Designing a minibinder against DNA polymerase V

The target is DNA polymerase V from Alphaproteobacteria.

Target sequence: MGSYQGDDTTGFQSPAQDYVEPVIDLAQLLDLRRPGLYPVRVVGHELRARGIHAGDILIANAAAEPTSGKVCVAFLHGEVILATLNLKDDAWWLTPSKGSPLPVCDDVEIWAIISALVRMRV

Starting binder sequence: GKLEVPQYAYGRVSEERAREIEEEAAREIERAARELGVSADIRVSAEREPDGSFLFRARLIVRIKANNGKAVRRFLRRQSAIFHRLVLQ

Here is the predicted structure of the unmutated complex.
Amino acid sequence: MGSYQGDDTTGFQSPAQDYVEPVIDLAQLLDLRRPGLYPVRVVGHELRARGIHAGDILIANAAAEPTSGKVCVAFLHGEVILATLNLKDDAWWLTPSKGSPLPVCDDVEIWAIISALVRMRV
Amino acid sequence: GKLEVPQYAYGRVSEERAREIEEEAAREIERAARELGVSADIRVSAEREPDGSFLFRARLIVRIKANNGKAVRRFLRRQSAIFHRLVLQ
């Protein structure tokens, strides 16, 4: 944890009148106050093929329509997974981090489409 | 498995109203979990911001089971509606 009005090594200042150095409000930028958007942290399960690593914060949009190529959060056999959603031959498929692509069927519940990624430490 | 879900909203309310919202939101969301058969731990808190508004946080831990994905999805939608209705009204 730290005060990130600019990290102590790269901090932002507001030294000038007529301000050319605005403070970035990440909650506003990411629209986190809208219903249906959920910030979730990636715990122990990564999707490296899509650049998603443990510890990342994802913005899950539960109101979004499925779109081919997007990362989604789904419920599968009692687990929460991240997977790429693809439309193939008029059927939806999930590609998880491990294992073969899975058809979207009755034992899969797609909860949300990932709309943004925030990484606290690069 | 478990899903931890935070939510946030700002409300311009009195401190007395903020404390009422904390309790009411938790009760209504707990009721929704029971009605849908979803196991969830819920905490709602409000903290005063420097500008006099309150930041409301709803922290939920929801248990995912092999056959409850639809119920969990419905619960998450309903609790979000409850939370935002109470804070923004």

All structures and effects on binding described here are computed predictions, not experimental measurements.

1. With the starting design as the baseline, what does L3Y do in the binder's first strand? The variant is predicted to bind much more weakly. Leu3 rests against the target's Trp111, whereas with Tyr3 the binder cannot be placed reliably. A larger ring with a polar hydroxyl may fit poorly where leucine makes a nonpolar contact, and Leu3 stays.

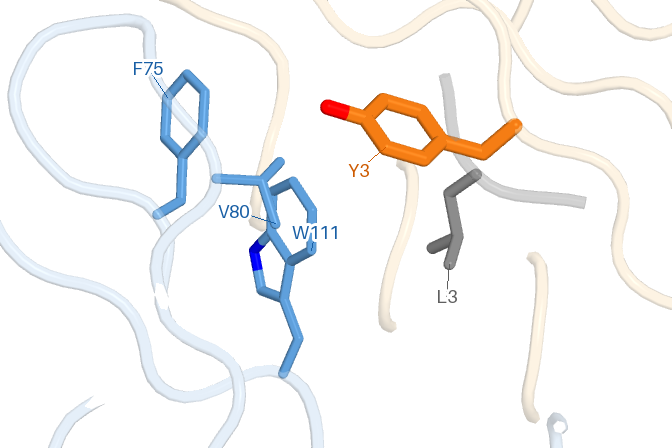
L3Y near the target's Phe75, Val80 and Trp111, with the old side chain in gray, the new one in orange and target residues in blue. Dashes in these pictures mark polar contacts in a single prediction; some don't hold up in repeat predictions, and the text doesn't count them.

2. How does the binder fare with G1Y, K65H and R77Y together? The modelled interaction gets far weaker. In the baseline, Gly1 makes a backbone-to-backbone hydrogen bond with the target's Gly78, while Lys65 and Arg77 only graze the target's Gly78 and Tyr38, respectively. The variant yields no dependable complex, and the loss cannot be assigned to any one mutation. None is kept.

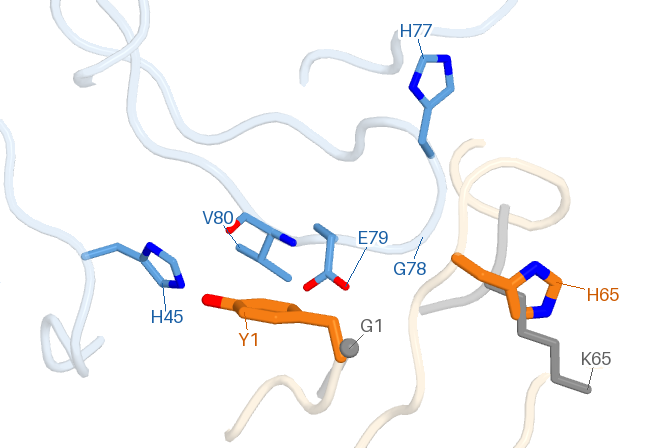
G1Y and K65H, with the target's His77, Gly78, Glu79 and Val80.

3. What follows from L76F in the binder's second helix? This mutation is predicted to be beneficial. Leu76 lies against the target's Trp111, and Phe76 keeps that contact while also reaching the target's Tyr38. A flat aromatic ring probably spans these aromatic neighbours better than leucine does. The variant becomes the baseline.

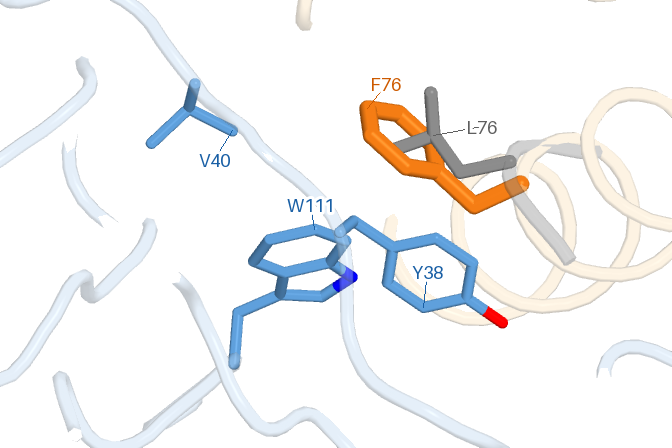
L76F, with the target's Tyr38, Val40 and Trp111.

4. What is the effect of K70E, a charge reversal in the same helix? By the model, the variant is much less likely to bind. Lys70 makes only marginal contact with the target's Glu109, and with Glu70 the binder's position is uncertain. Repulsion between the glutamates is a plausible cause, though so light a contact offers limited evidence. Lys70 is retained.

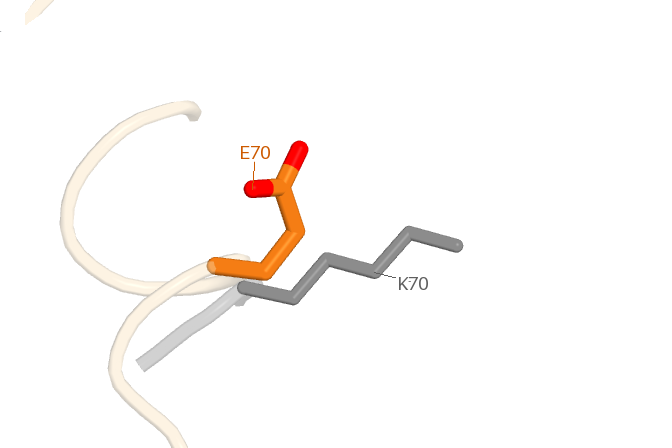
K70E on the binder, with no target residue close enough to be drawn.

5. Does E4D, in the first strand, change the interaction? It is predicted to be strongly deleterious. The binder's Glu4 lies against the target's Arg41, forming a salt bridge and a hydrogen bond between backbones. Asp4 gives no trustworthy arrangement to compare. Aspartate keeps the charge but is shorter and generally less suited to strands, either of which could matter. The baseline is unchanged.

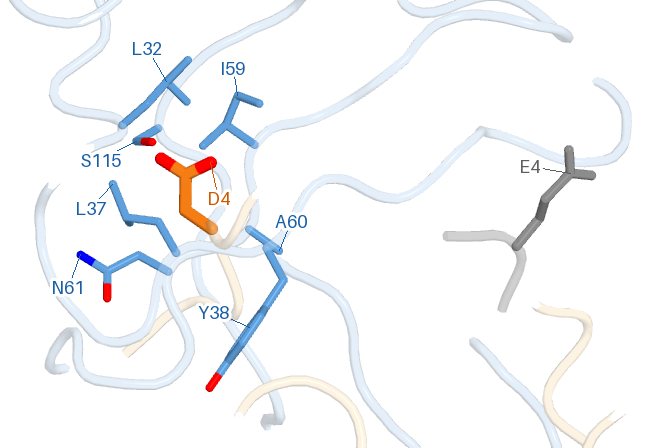
E4D, with target residues including Leu32, Leu37, Tyr38 and Ile59.

6. How does I64M, in the binder's third strand, compare with the baseline? Binding is predicted to be much weaker. Ile64 nestles against the target's Phe75, Gly78 and Val80, but with Met64 the model cannot settle on a complex. Branched isoleucine may both support the strand and fill this patch better than flexible methionine. Ile64 stays.

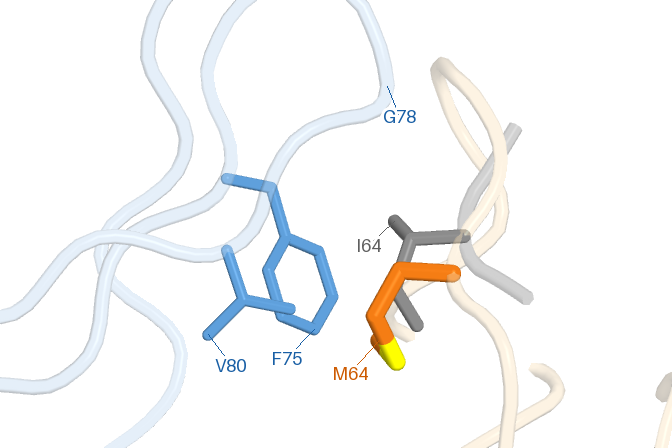
I64M, with the target's Phe75, Gly78 and Val80.

7. What happens with K2E, near the start of the binder's chain? The modelled interaction weakens sharply. Lys2 only brushes the target's Val80, and the Glu2 variant has no reliable placement. These contacts do not explain so large a loss, and the mutation is dropped.

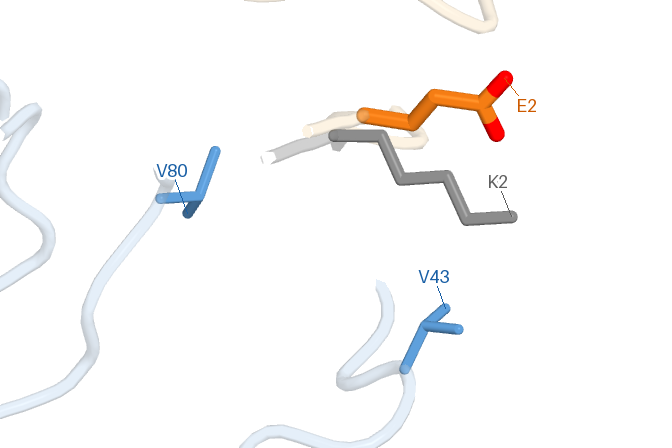
K2E, with the target's Val43 and Val80.

8. What does G1S do at the binder's first position? The variant is predicted to bind more tightly. Ser1 preserves glycine's backbone hydrogen bond with the target's Gly78, adds further hydrogen bonding to that residue's backbone, and leans on the target's Glu79. A small hydroxyl side chain seems well suited to securing the strand's end against exposed backbone. G1S joins L76F in the baseline.

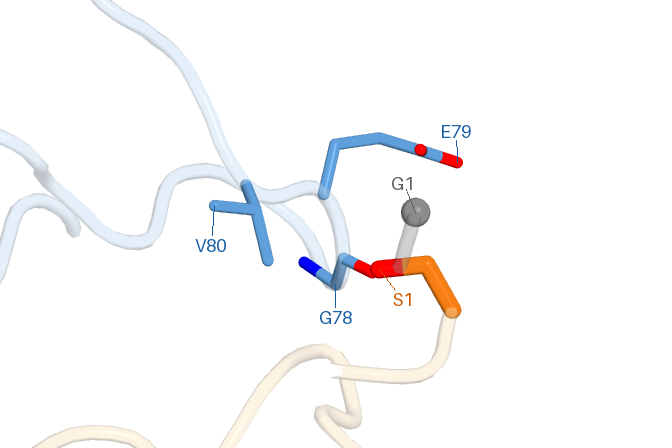
G1S, with the target's Gly78, Glu79 and Val80.

9. How does the binder respond to V72L in its second helix? It becomes far less likely to bind, by the model. Val72 sits against the target's Phe75, while Leu72 leaves the complex poorly defined. Both side chains are nonpolar, so the likely issue is shape, with too little room for the longer leucine. Val72 remains.

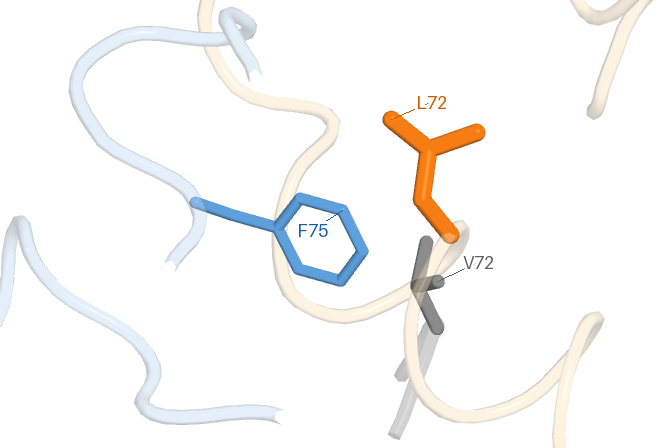
V72L, with the target's Phe75.

10. What comes of F83R, farther along that helix? The mutation is predicted to be highly deleterious. The binder's Phe83 lies against the target's Pro35, and no convincing complex emerges with Arg83. Aromatic rings pair well with proline, and a flexible, charged side chain may be a poor substitute. Phe83 is kept.

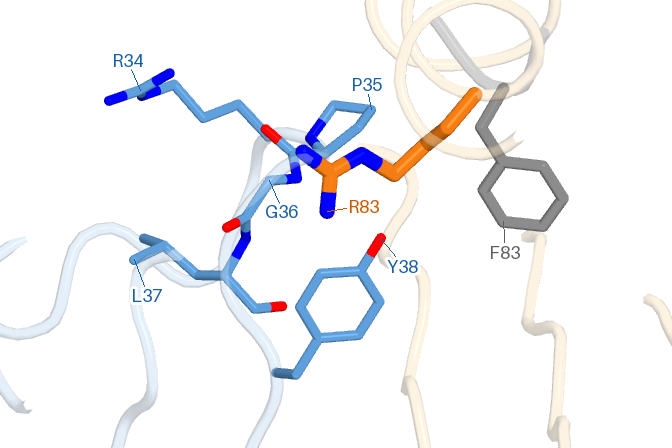
F83R, with the target's Arg34, Pro35, Gly36, Leu37 and Tyr38.

11. What is the combined effect of Y8S, K65E and R73K? The modelled interaction gets stronger. Tyr8 rests on the target's Pro39, whereas Ser8 merely skims the target's Arg33. The binder's residue 65 grazes the target's Gly78 both before and after. Lys73 keeps Arg73's contact and salt bridge with the target's Glu109, and also meets the target's Ile110 and Trp111, hydrogen bonding to the Ile110 backbone. Elsewhere, the binder's Ser1 gains a hydrogen bond to the backbone of the target's Val80, while its Phe76 loses a backbone hydrogen bond to the target's Tyr38. The new lysine contacts are suggestive, but no mutation is tested alone here. All three enter the baseline.

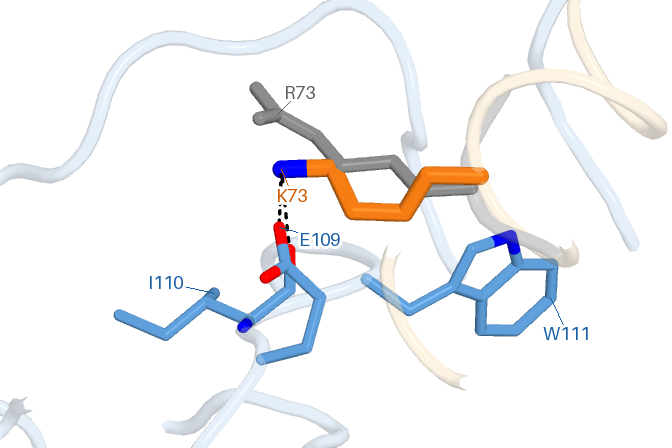
R73K, with the target's Glu109, Ile110 and Trp111.

12. How do E4W, V5L and F76W perform together? The variant is predicted to bind far more weakly. In this baseline, Glu4 only brushes the target's Val40, while Val5 fits against the target's Tyr38, Val40 and Trp111, and Phe76 shares that tyrosine and tryptophan. The variant cannot be positioned with confidence. Enlarging several side chains around one patch may crowd it, although their separate effects are unknown. None is carried forward.

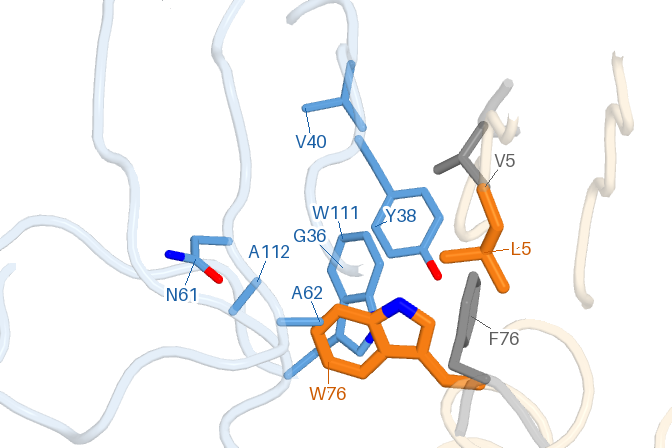
F76W and V5L, with target residues including Tyr38, Val40 and Trp111.

13. What does H84R do toward the end of the second helix? It is predicted to be strongly deleterious. His84 rests against the target's Pro35, which Arg84 scarcely reaches, and the binder's Val5 also loses contact with the target's Trp111. A compact ring probably suits the proline better, and the distant loss suggests that the binder shifts. His84 stays.

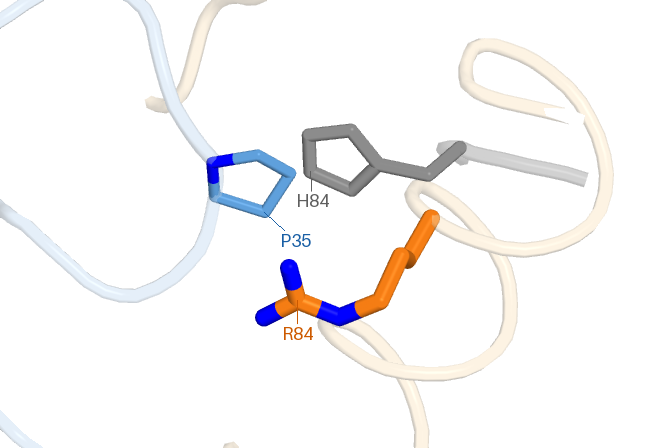
H84R, with the target's Pro35.

14. What if A66G is combined with V72L and H84R? By the model, binding becomes much less likely. The binder's Ala66, Val72 and His84 contact the target's His77, Phe75 and Pro35, respectively, and the variant has no well-defined placement. V72L and H84R are each predicted to be deleterious alone, so this says little about A66G itself. The baseline stands.

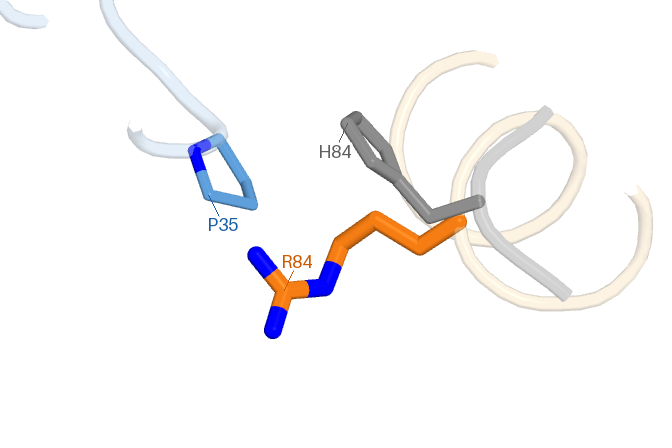
H84R in the combined variant, with the target's Pro35.

15. How does F76L, which restores the starting residue, affect the present baseline? The modelled interaction gets much weaker. Leu76 still meets the target's Trp111 but lacks Phe76's contact with the target's Tyr38. The binder's Val5, Pro6 and Lys73 also lose their packing against the target's Trp111, Pro39 and Ile110, respectively. Phe76 thus appears to help seat both strand and helix, and it is retained.

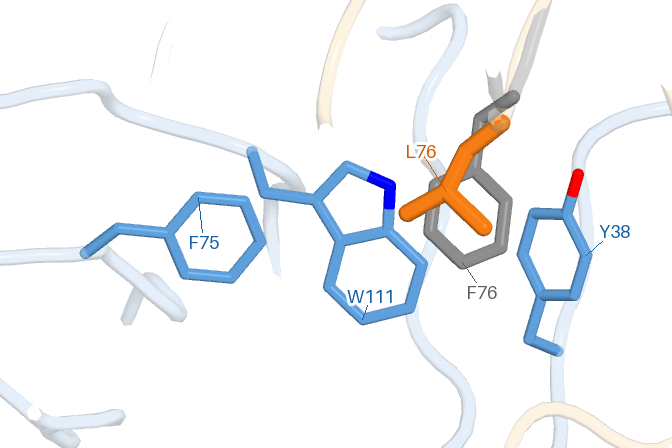
F76L, with the target's Tyr38, Phe75 and Trp111.

16. What results from K70R, which preserves the positive charge? The variant is predicted to bind much more weakly. In this baseline Lys70 forms a salt bridge with the target's Glu109, whereas Arg70 makes only glancing contact. The binder's Ser1 also loses a hydrogen bond to the backbone of the target's Gly78, and its Gln7 and Lys73 no longer lie against the target's Tyr38 and Ile110, respectively. Taken with K70E, this suggests that shape matters here as well as charge. Lys70 stays.

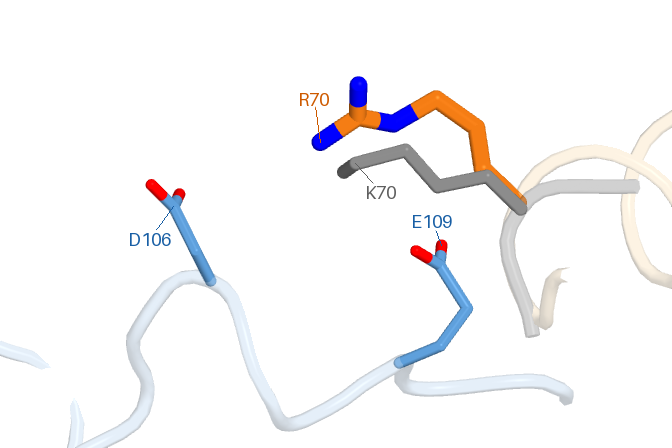
K70R, with the target's Asp106 and Glu109.

The best design carries G1S, Y8S, K65E, R73K and L76F. It is predicted to bind much more tightly than the starting design, and its interface is modelled with confidence.

Final binder sequence: SKLEVPQSAYGRVSEERAREIEEEAAREIERAARELGVSADIRVSAEREPDGSFLFRARLIVRIEANNGKAVKRFFRRQSAIFHRLVLQ

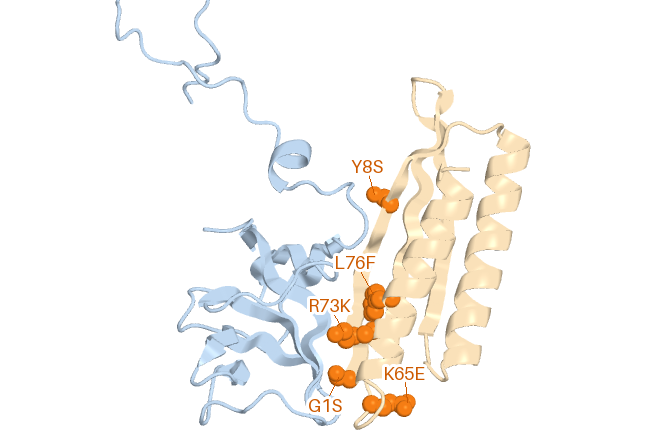
The whole final complex, with the target in pale blue, the binder in pale orange and side chains that differ from the start as orange spheres.

The predictions favor a binder that covers the target's Tyr38, Phe75 and Trp111 with closely fitted nonpolar side chains. Leu3, Val5, Ile64, Val72 and Phe76 supply that surface. The clearest evidence is at position 76, where phenylalanine is preferred to leucine in both directions of the exchange.

Around this core, they favor a small hydrogen-bonding serine at binder position 1, beside the backbone of the target's Gly78 and Val80. Lysines at positions 70 and 73 pair with the target's Glu109, although Lys73 is supported only as part of a combined change. Near the target's Pro35, the rings of the binder's Phe83 and His84 are preferred to arginine.

The predictions disfavor tyrosine at binder position 3, methionine at 64, leucine at 72 and glutamate at 2 or 70. Even E4D and K70R, which conserve charge, are predicted to weaken binding greatly, so this target appears to need side chains of matching length and shape as well as matching chemistry.